The target is a bacterial protein of the phenylacetic acid degradation PaaB family, or possibly one domain of it. The site is a helix with a mixed greasy and charged face, plus the neighbouring strands and loops, and the binder is a nanobody.

Target sequence: MATGQLYEVFARRTRDEALGHVGTVNATSIDFARVYARTTYDEENWIEMVVVKRVAMVPVIELEPLVEFKEAD

Starting nanobody: QVQLVESGGGLVQAGGSLRLSCAASGRTSGIKLVGWFRQAPGKEREIVGAIFRRDGSTYYADSVRGRVTISRDYAQNTVYLQMNSLKPEDTAVYYCAAEEIKGYDDDGDEILKEYWGQGTQVTVSS

Numbering runs sequentially along each chain, with no antibody scheme. All structures and binding effects here are computed, not measured. Each variant is compared with the baseline, the best design so far, and substitutions always refer to the binder.

The first variant is L33->Q + S57->K + K113->T. In CDR1, L33 rests on target F32 and Y36. S57 in CDR2 has no stable contact, and K113 in CDR3 touches target M1. The predicted verdict is worsened binding, with no reliable pose. A polar amide may suit that aromatic patch poorly, but the three effects can't be separated.

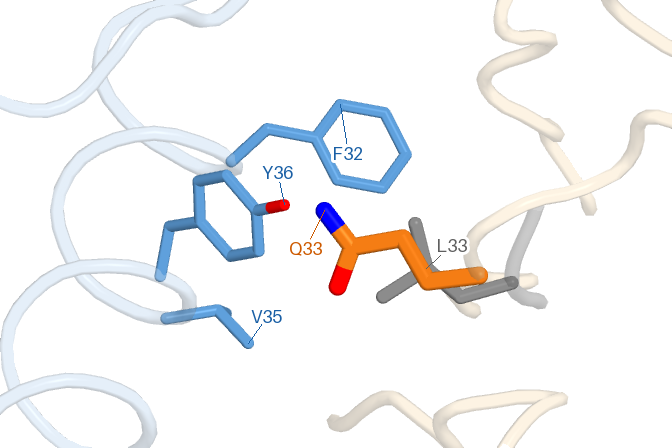
L33->Q near target F32, V35 and Y36, with the old side chain gray, the new one orange and target residues blue. Each close-up shows one of several predicted models, with close polar atoms joined by dashes; the text goes by what most predictions agree on, which may be fewer bonds.

A50->L enlarges a CDR2 residue that only grazes target V35. If it is made, binding is expected to be poorer. The model finds no convincing pose, so my guess is that leucine doesn't fit against the helix.

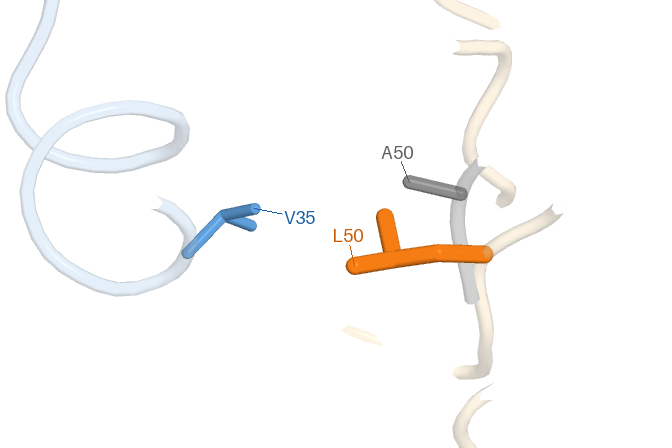
A50->L beside target V35.

Y59->F removes the hydroxyl from a CDR2 tyrosine that hydrogen-bonds to target R38 and packs against R38 and T39. Under this substitution, predicted affinity holds about steady, and the baseline stays. The ring keeps both packing contacts, suggesting that the lost hydrogen bond is worth little.

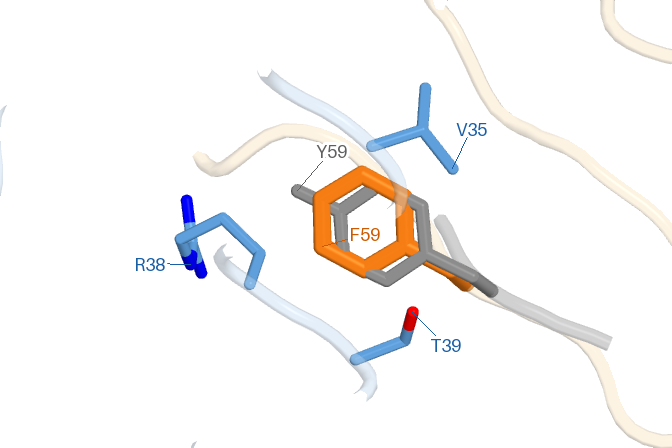
Y59->F with target V35, R38 and T39.

Next is S57->K + A98->S. S57 has no lasting partner, and A98 in CDR3 brushes target F32. Swapping these in is predicted to give a stronger binder, which becomes the baseline. K57 forms a salt bridge with target D42 and a hydrogen bond to the T39 backbone, while binder R65 no longer sits near the like-charged target R38. S98 still only brushes F32, so lysine is the likelier contributor, though it isn't tested alone.

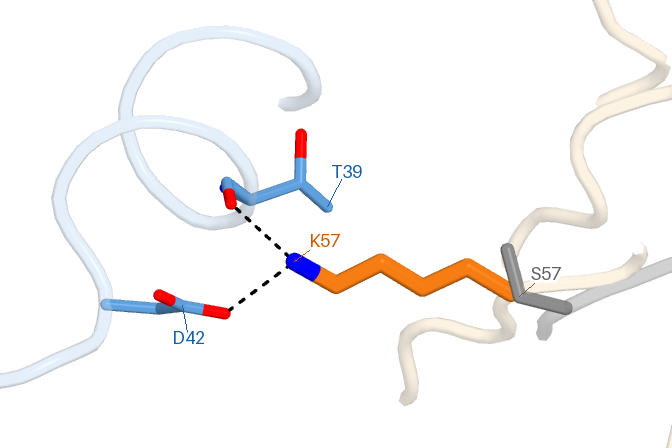
S57->K with target T39 and D42.

L33->I + F52->H + E99->H changes all three CDRs. L33 lies on target F32 and Y36, and F52 on V35, Y36 and T39. E99 hydrogen-bonds to the side chain and backbone of target T28, and to Y36. As a result of these substitutions, affinity is lost in the model. I33 packs much as before, and H52 trades V35 for a hydrogen bond to T39. H99 keeps the side-chain bonds but misses the T28 backbone, which may be part of the cost.

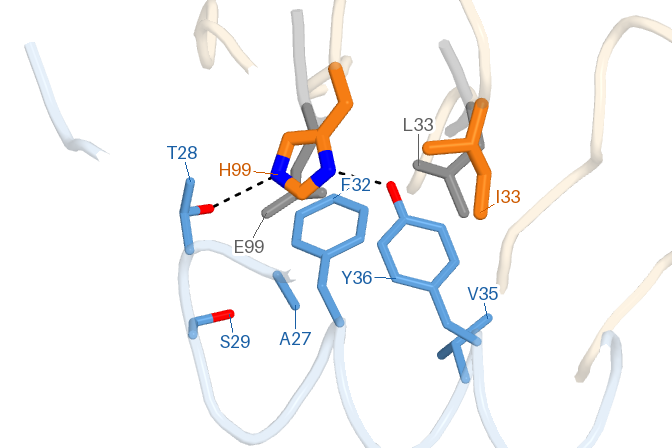
E99->H and L33->I with target A27, T28, S29, F32, V35 and Y36.

F52->I + E99->K + L112->R alters the same F52 and E99 contacts, along with a CDR3 leucine lying across target N26, A27 and T28. The prediction classes this as strongly affinity-reducing, and no dependable pose emerges. Lysine can't accept hydrogen bonds as glutamate does, and arginine puts charge on a packing surface, so either could be responsible.

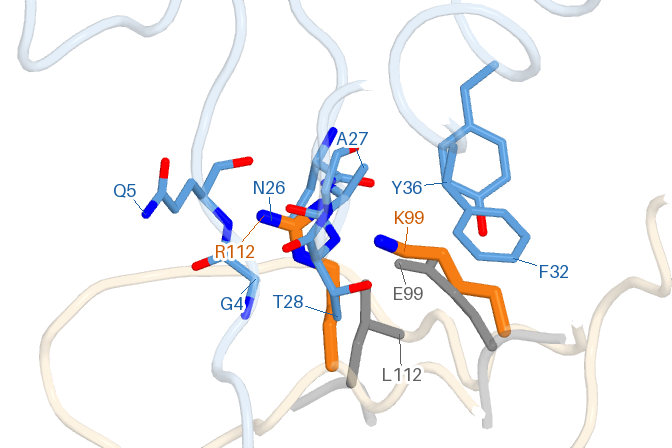
E99->K and L112->R laid onto the earlier design's pose, with target G4, Q5, N26 to S29, F32 and Y36.

In F52->Y + S98->M + E110->H, F52 starts on the target helix, S98 skims target F32, and E110 in CDR3 has a backbone hydrogen bond with target N26. The computed verdict is that binding worsens. Y52 gains a hydrogen bond to T39 but leaves V35, M98 adds no real contact, and H110 loses the N26 bond. Binder F37 and E99 also shed some packing, so the cost may be spread around.

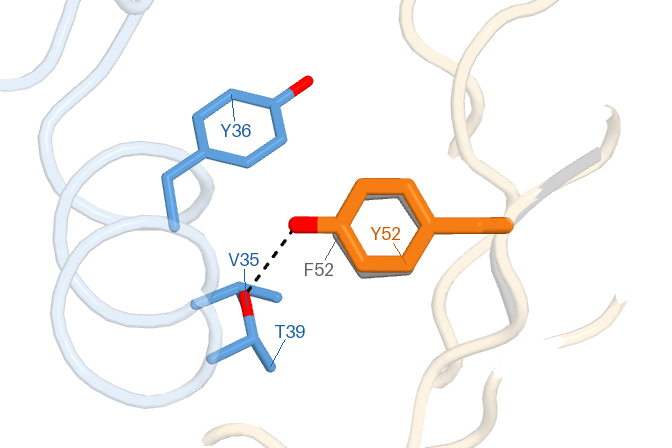
F52->Y with target V35, Y36 and T39.

F52->I by itself replaces the ring on target V35, Y36 and T39 with a branched aliphatic group. If it is made, binding is expected to be far better, and this is the new baseline. I52 keeps Y36 and T39, while binder L33 and A50 now pack on V35 and framework I47 moves from V35 to target D31. The smaller side chain probably lets its neighbours settle against the helix. This also points to E99->K or L112->R as the trouble in the earlier triple.

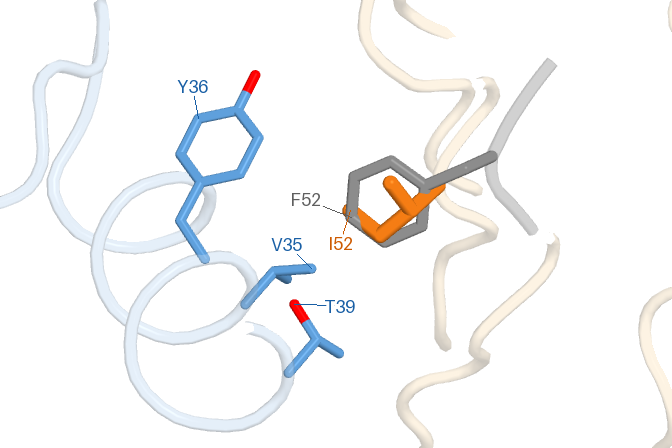
F52->I with target V35, Y36 and T39.

A50->M + I52->N changes the alanine now on target V35 and the isoleucine on Y36 and T39. Under this pair, predicted affinity drops sharply, and the binder can't be placed reliably. Crowding at 50 would fit the leucine result, although losing hydrophobic packing at 52 could matter too.

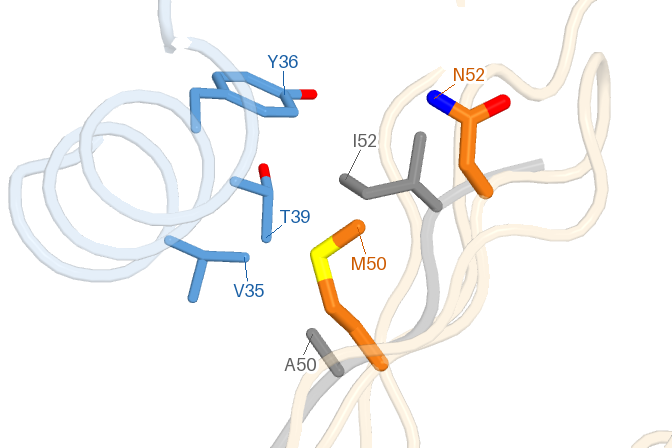
A50->M and I52->N with target V35, Y36 and T39.

E114->W replaces a CDR3 glutamate that hydrogen-bonds to target T28 and packs on T28 and F32. Swapping it in is predicted to leave a much weaker binder. Tryptophan retains only F32, so the polar attachment to T28 appears to matter more than extra aromatic surface.

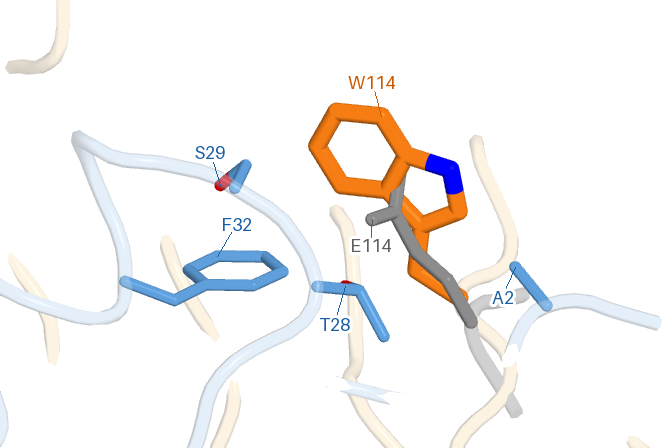
E114->W with target A2, T28, S29 and F32.

G30->S changes a CDR1 glycine with no consistent target contact. As a result, modelled affinity is neither clearly gained nor lost, and the baseline is unchanged. Serine finds no partner either, which probably explains the indifference.

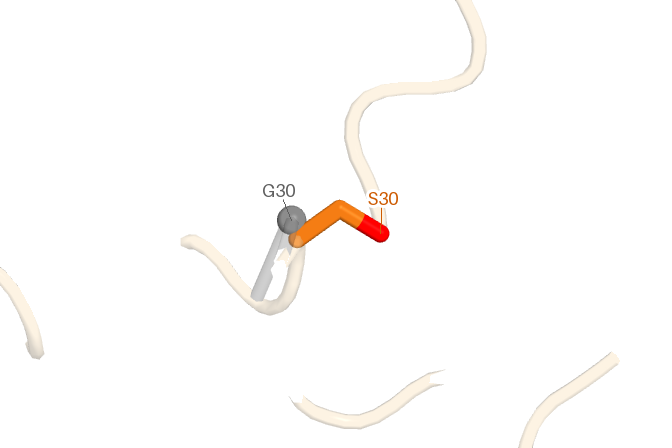
G30->S, with no target residue close enough to draw.

Then comes L33->A + A97->V + S98->G. L33 covers target F32, V35 and Y36, while the two CDR3 residues only graze F32. This comes out roughly affinity-neutral in the prediction and isn't kept. A33 gives up V35 and G98 has no steady contact, but V97 packs on F32 and binder K32 bonds to the target N26 backbone. The gains and losses may cancel.

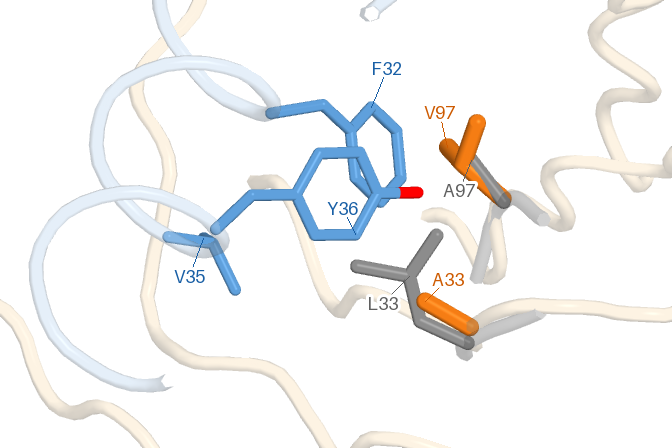
L33->A and A97->V with target F32, V35 and Y36.

L33->A + G35->H + D109->S trims the same leucine, enlarges a CDR1 glycine just touching target F32, and shortens a CDR3 aspartate resting on target L6. The predicted verdict is worsened binding. H35 packs on F32, V35 and Y36, while A33 keeps only a faint touch on Y36 and S109 loosens from L6. Histidine may be displacing better packing, but that effect isn't isolated.

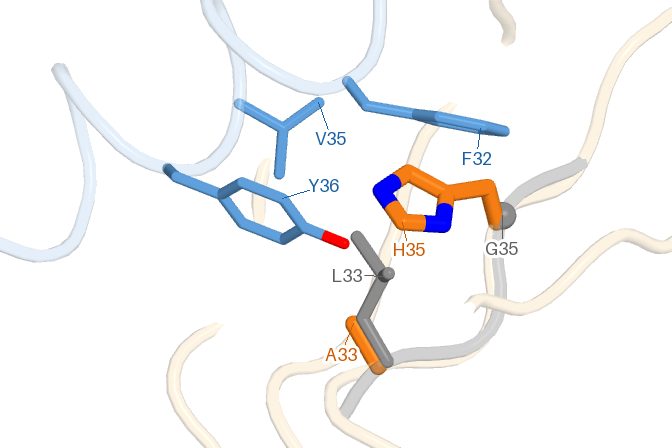
G35->H and L33->A with target F32, V35 and Y36.

In K32->S + Y59->F + D109->I, binder K32 in CDR1 starts against target Y36, Y59 against V35 and R38, and D109 against L6. If these are made, binding is expected to be better, and all three enter the baseline. S32 hydrogen-bonds to Y36, F59 extends its packing to target R34, and I109 covers L6 and N26. Isoleucine is a more natural neighbour for leucine than a carboxylate is. Y59->F was neutral alone on an earlier baseline, so the other two may matter more, but the credit can't be assigned.

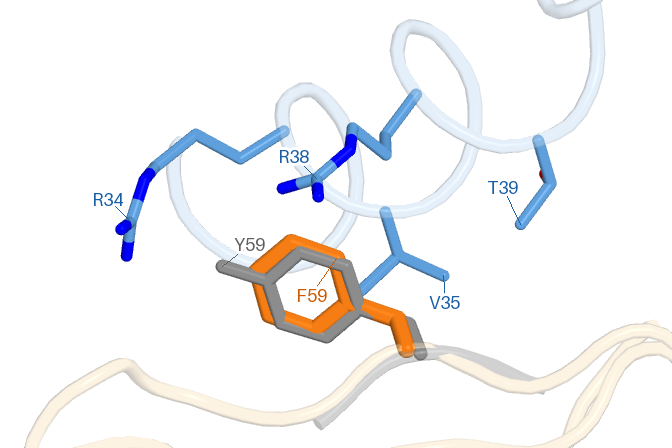
Y59->F with target R34, V35, R38 and T39.

L33->V + E99->W + L112->M alters the leucine on the target helix, the glutamate bonded to target T28 and Y36, and the leucine across N26 to T28. Under these substitutions, computed affinity falls steeply. The pose shifts, putting V33 on target R38 and T39, W99 on F32, V35 and Y36, and M112 on Y36 and T39. Binder S32 and I52 both lose Y36. Plausibly, glutamate's hydrogen bonds help hold the binder in register.

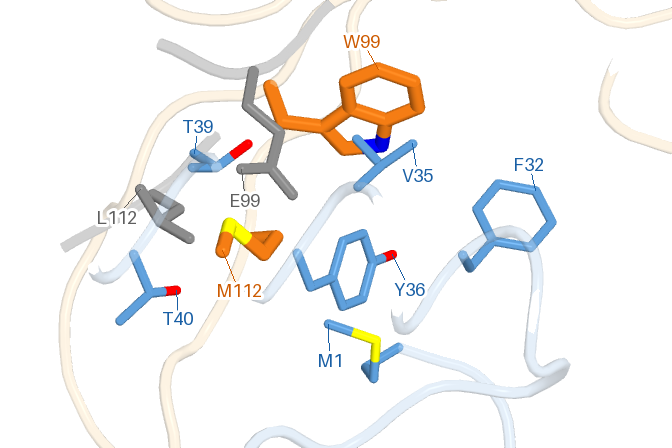
E99->W and L112->M, with the old binder laid onto the new pose, and target M1, F32, V35, Y36, T39 and T40.

E99->D + E110->G shortens that same glutamate and removes the side chain from E110, which hydrogen-bonds to target N26. Swapping these in is predicted to leave a far weaker binder. D99 still bonds to Y36 but loses T28 entirely. G110 keeps the backbone bond to N26 and adds one with target G4, but loses the other N26 bond. Charge alone seems insufficient at 99, though a more flexible loop could also contribute.

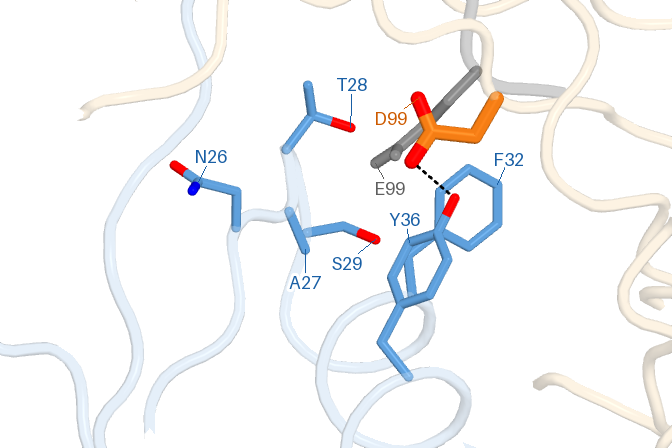
E99->D with target N26, A27, T28, S29, F32 and Y36.

The best design overall carries K32->S + F52->I + S57->K + Y59->F + A98->S + D109->I. It is predicted to bind far better than the start, with a confidently modelled interface.

Final nanobody: QVQLVESGGGLVQAGGSLRLSCAASGRTSGISLVGWFRQAPGKEREIVGAIIRRDGKTFYADSVRGRVTISRDYAQNTVYLQMNSLKPEDTAVYYCASEEIKGYDDDGIEILKEYWGQGTQVTVSS

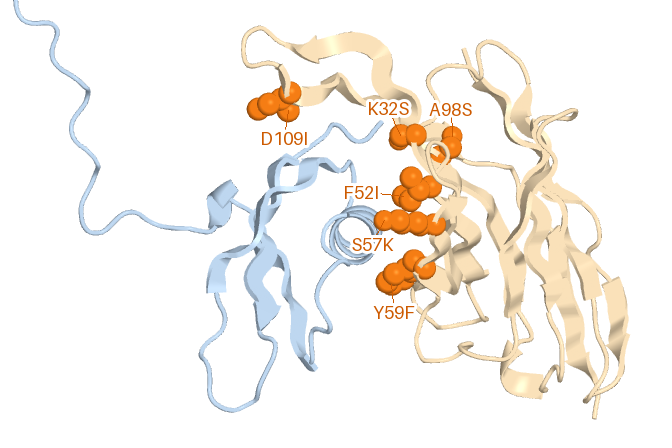
The final complex, with the target pale blue, the binder pale orange and side chains that differ from the start as orange spheres.

For this target, the predictions favor close hydrophobic packing on helix residues F32, V35, Y36 and T39. On the binder, that means isoleucine at 52, a small residue at 50, and an aromatic ring at 59, whose hydroxyl is dispensable. Leucine works at 33, although alanine is tolerated in one combination. They also favor glutamates at binder 99 and 114 to hydrogen-bond with target T28, with E99 reaching Y36 as well.

Around that core, the preferred design has binder K57 pairing with target D42, S32 bonding to Y36, E110 bonding to N26, and aliphatic side chains at 109 and 112 covering L6 and N26 to T28. These are supported only by combined substitutions. The predictions argue against bulk at 50, an aromatic or polar residue at 52, and replacing the glutamates at 99 and 114, since every variant that does so fares worse.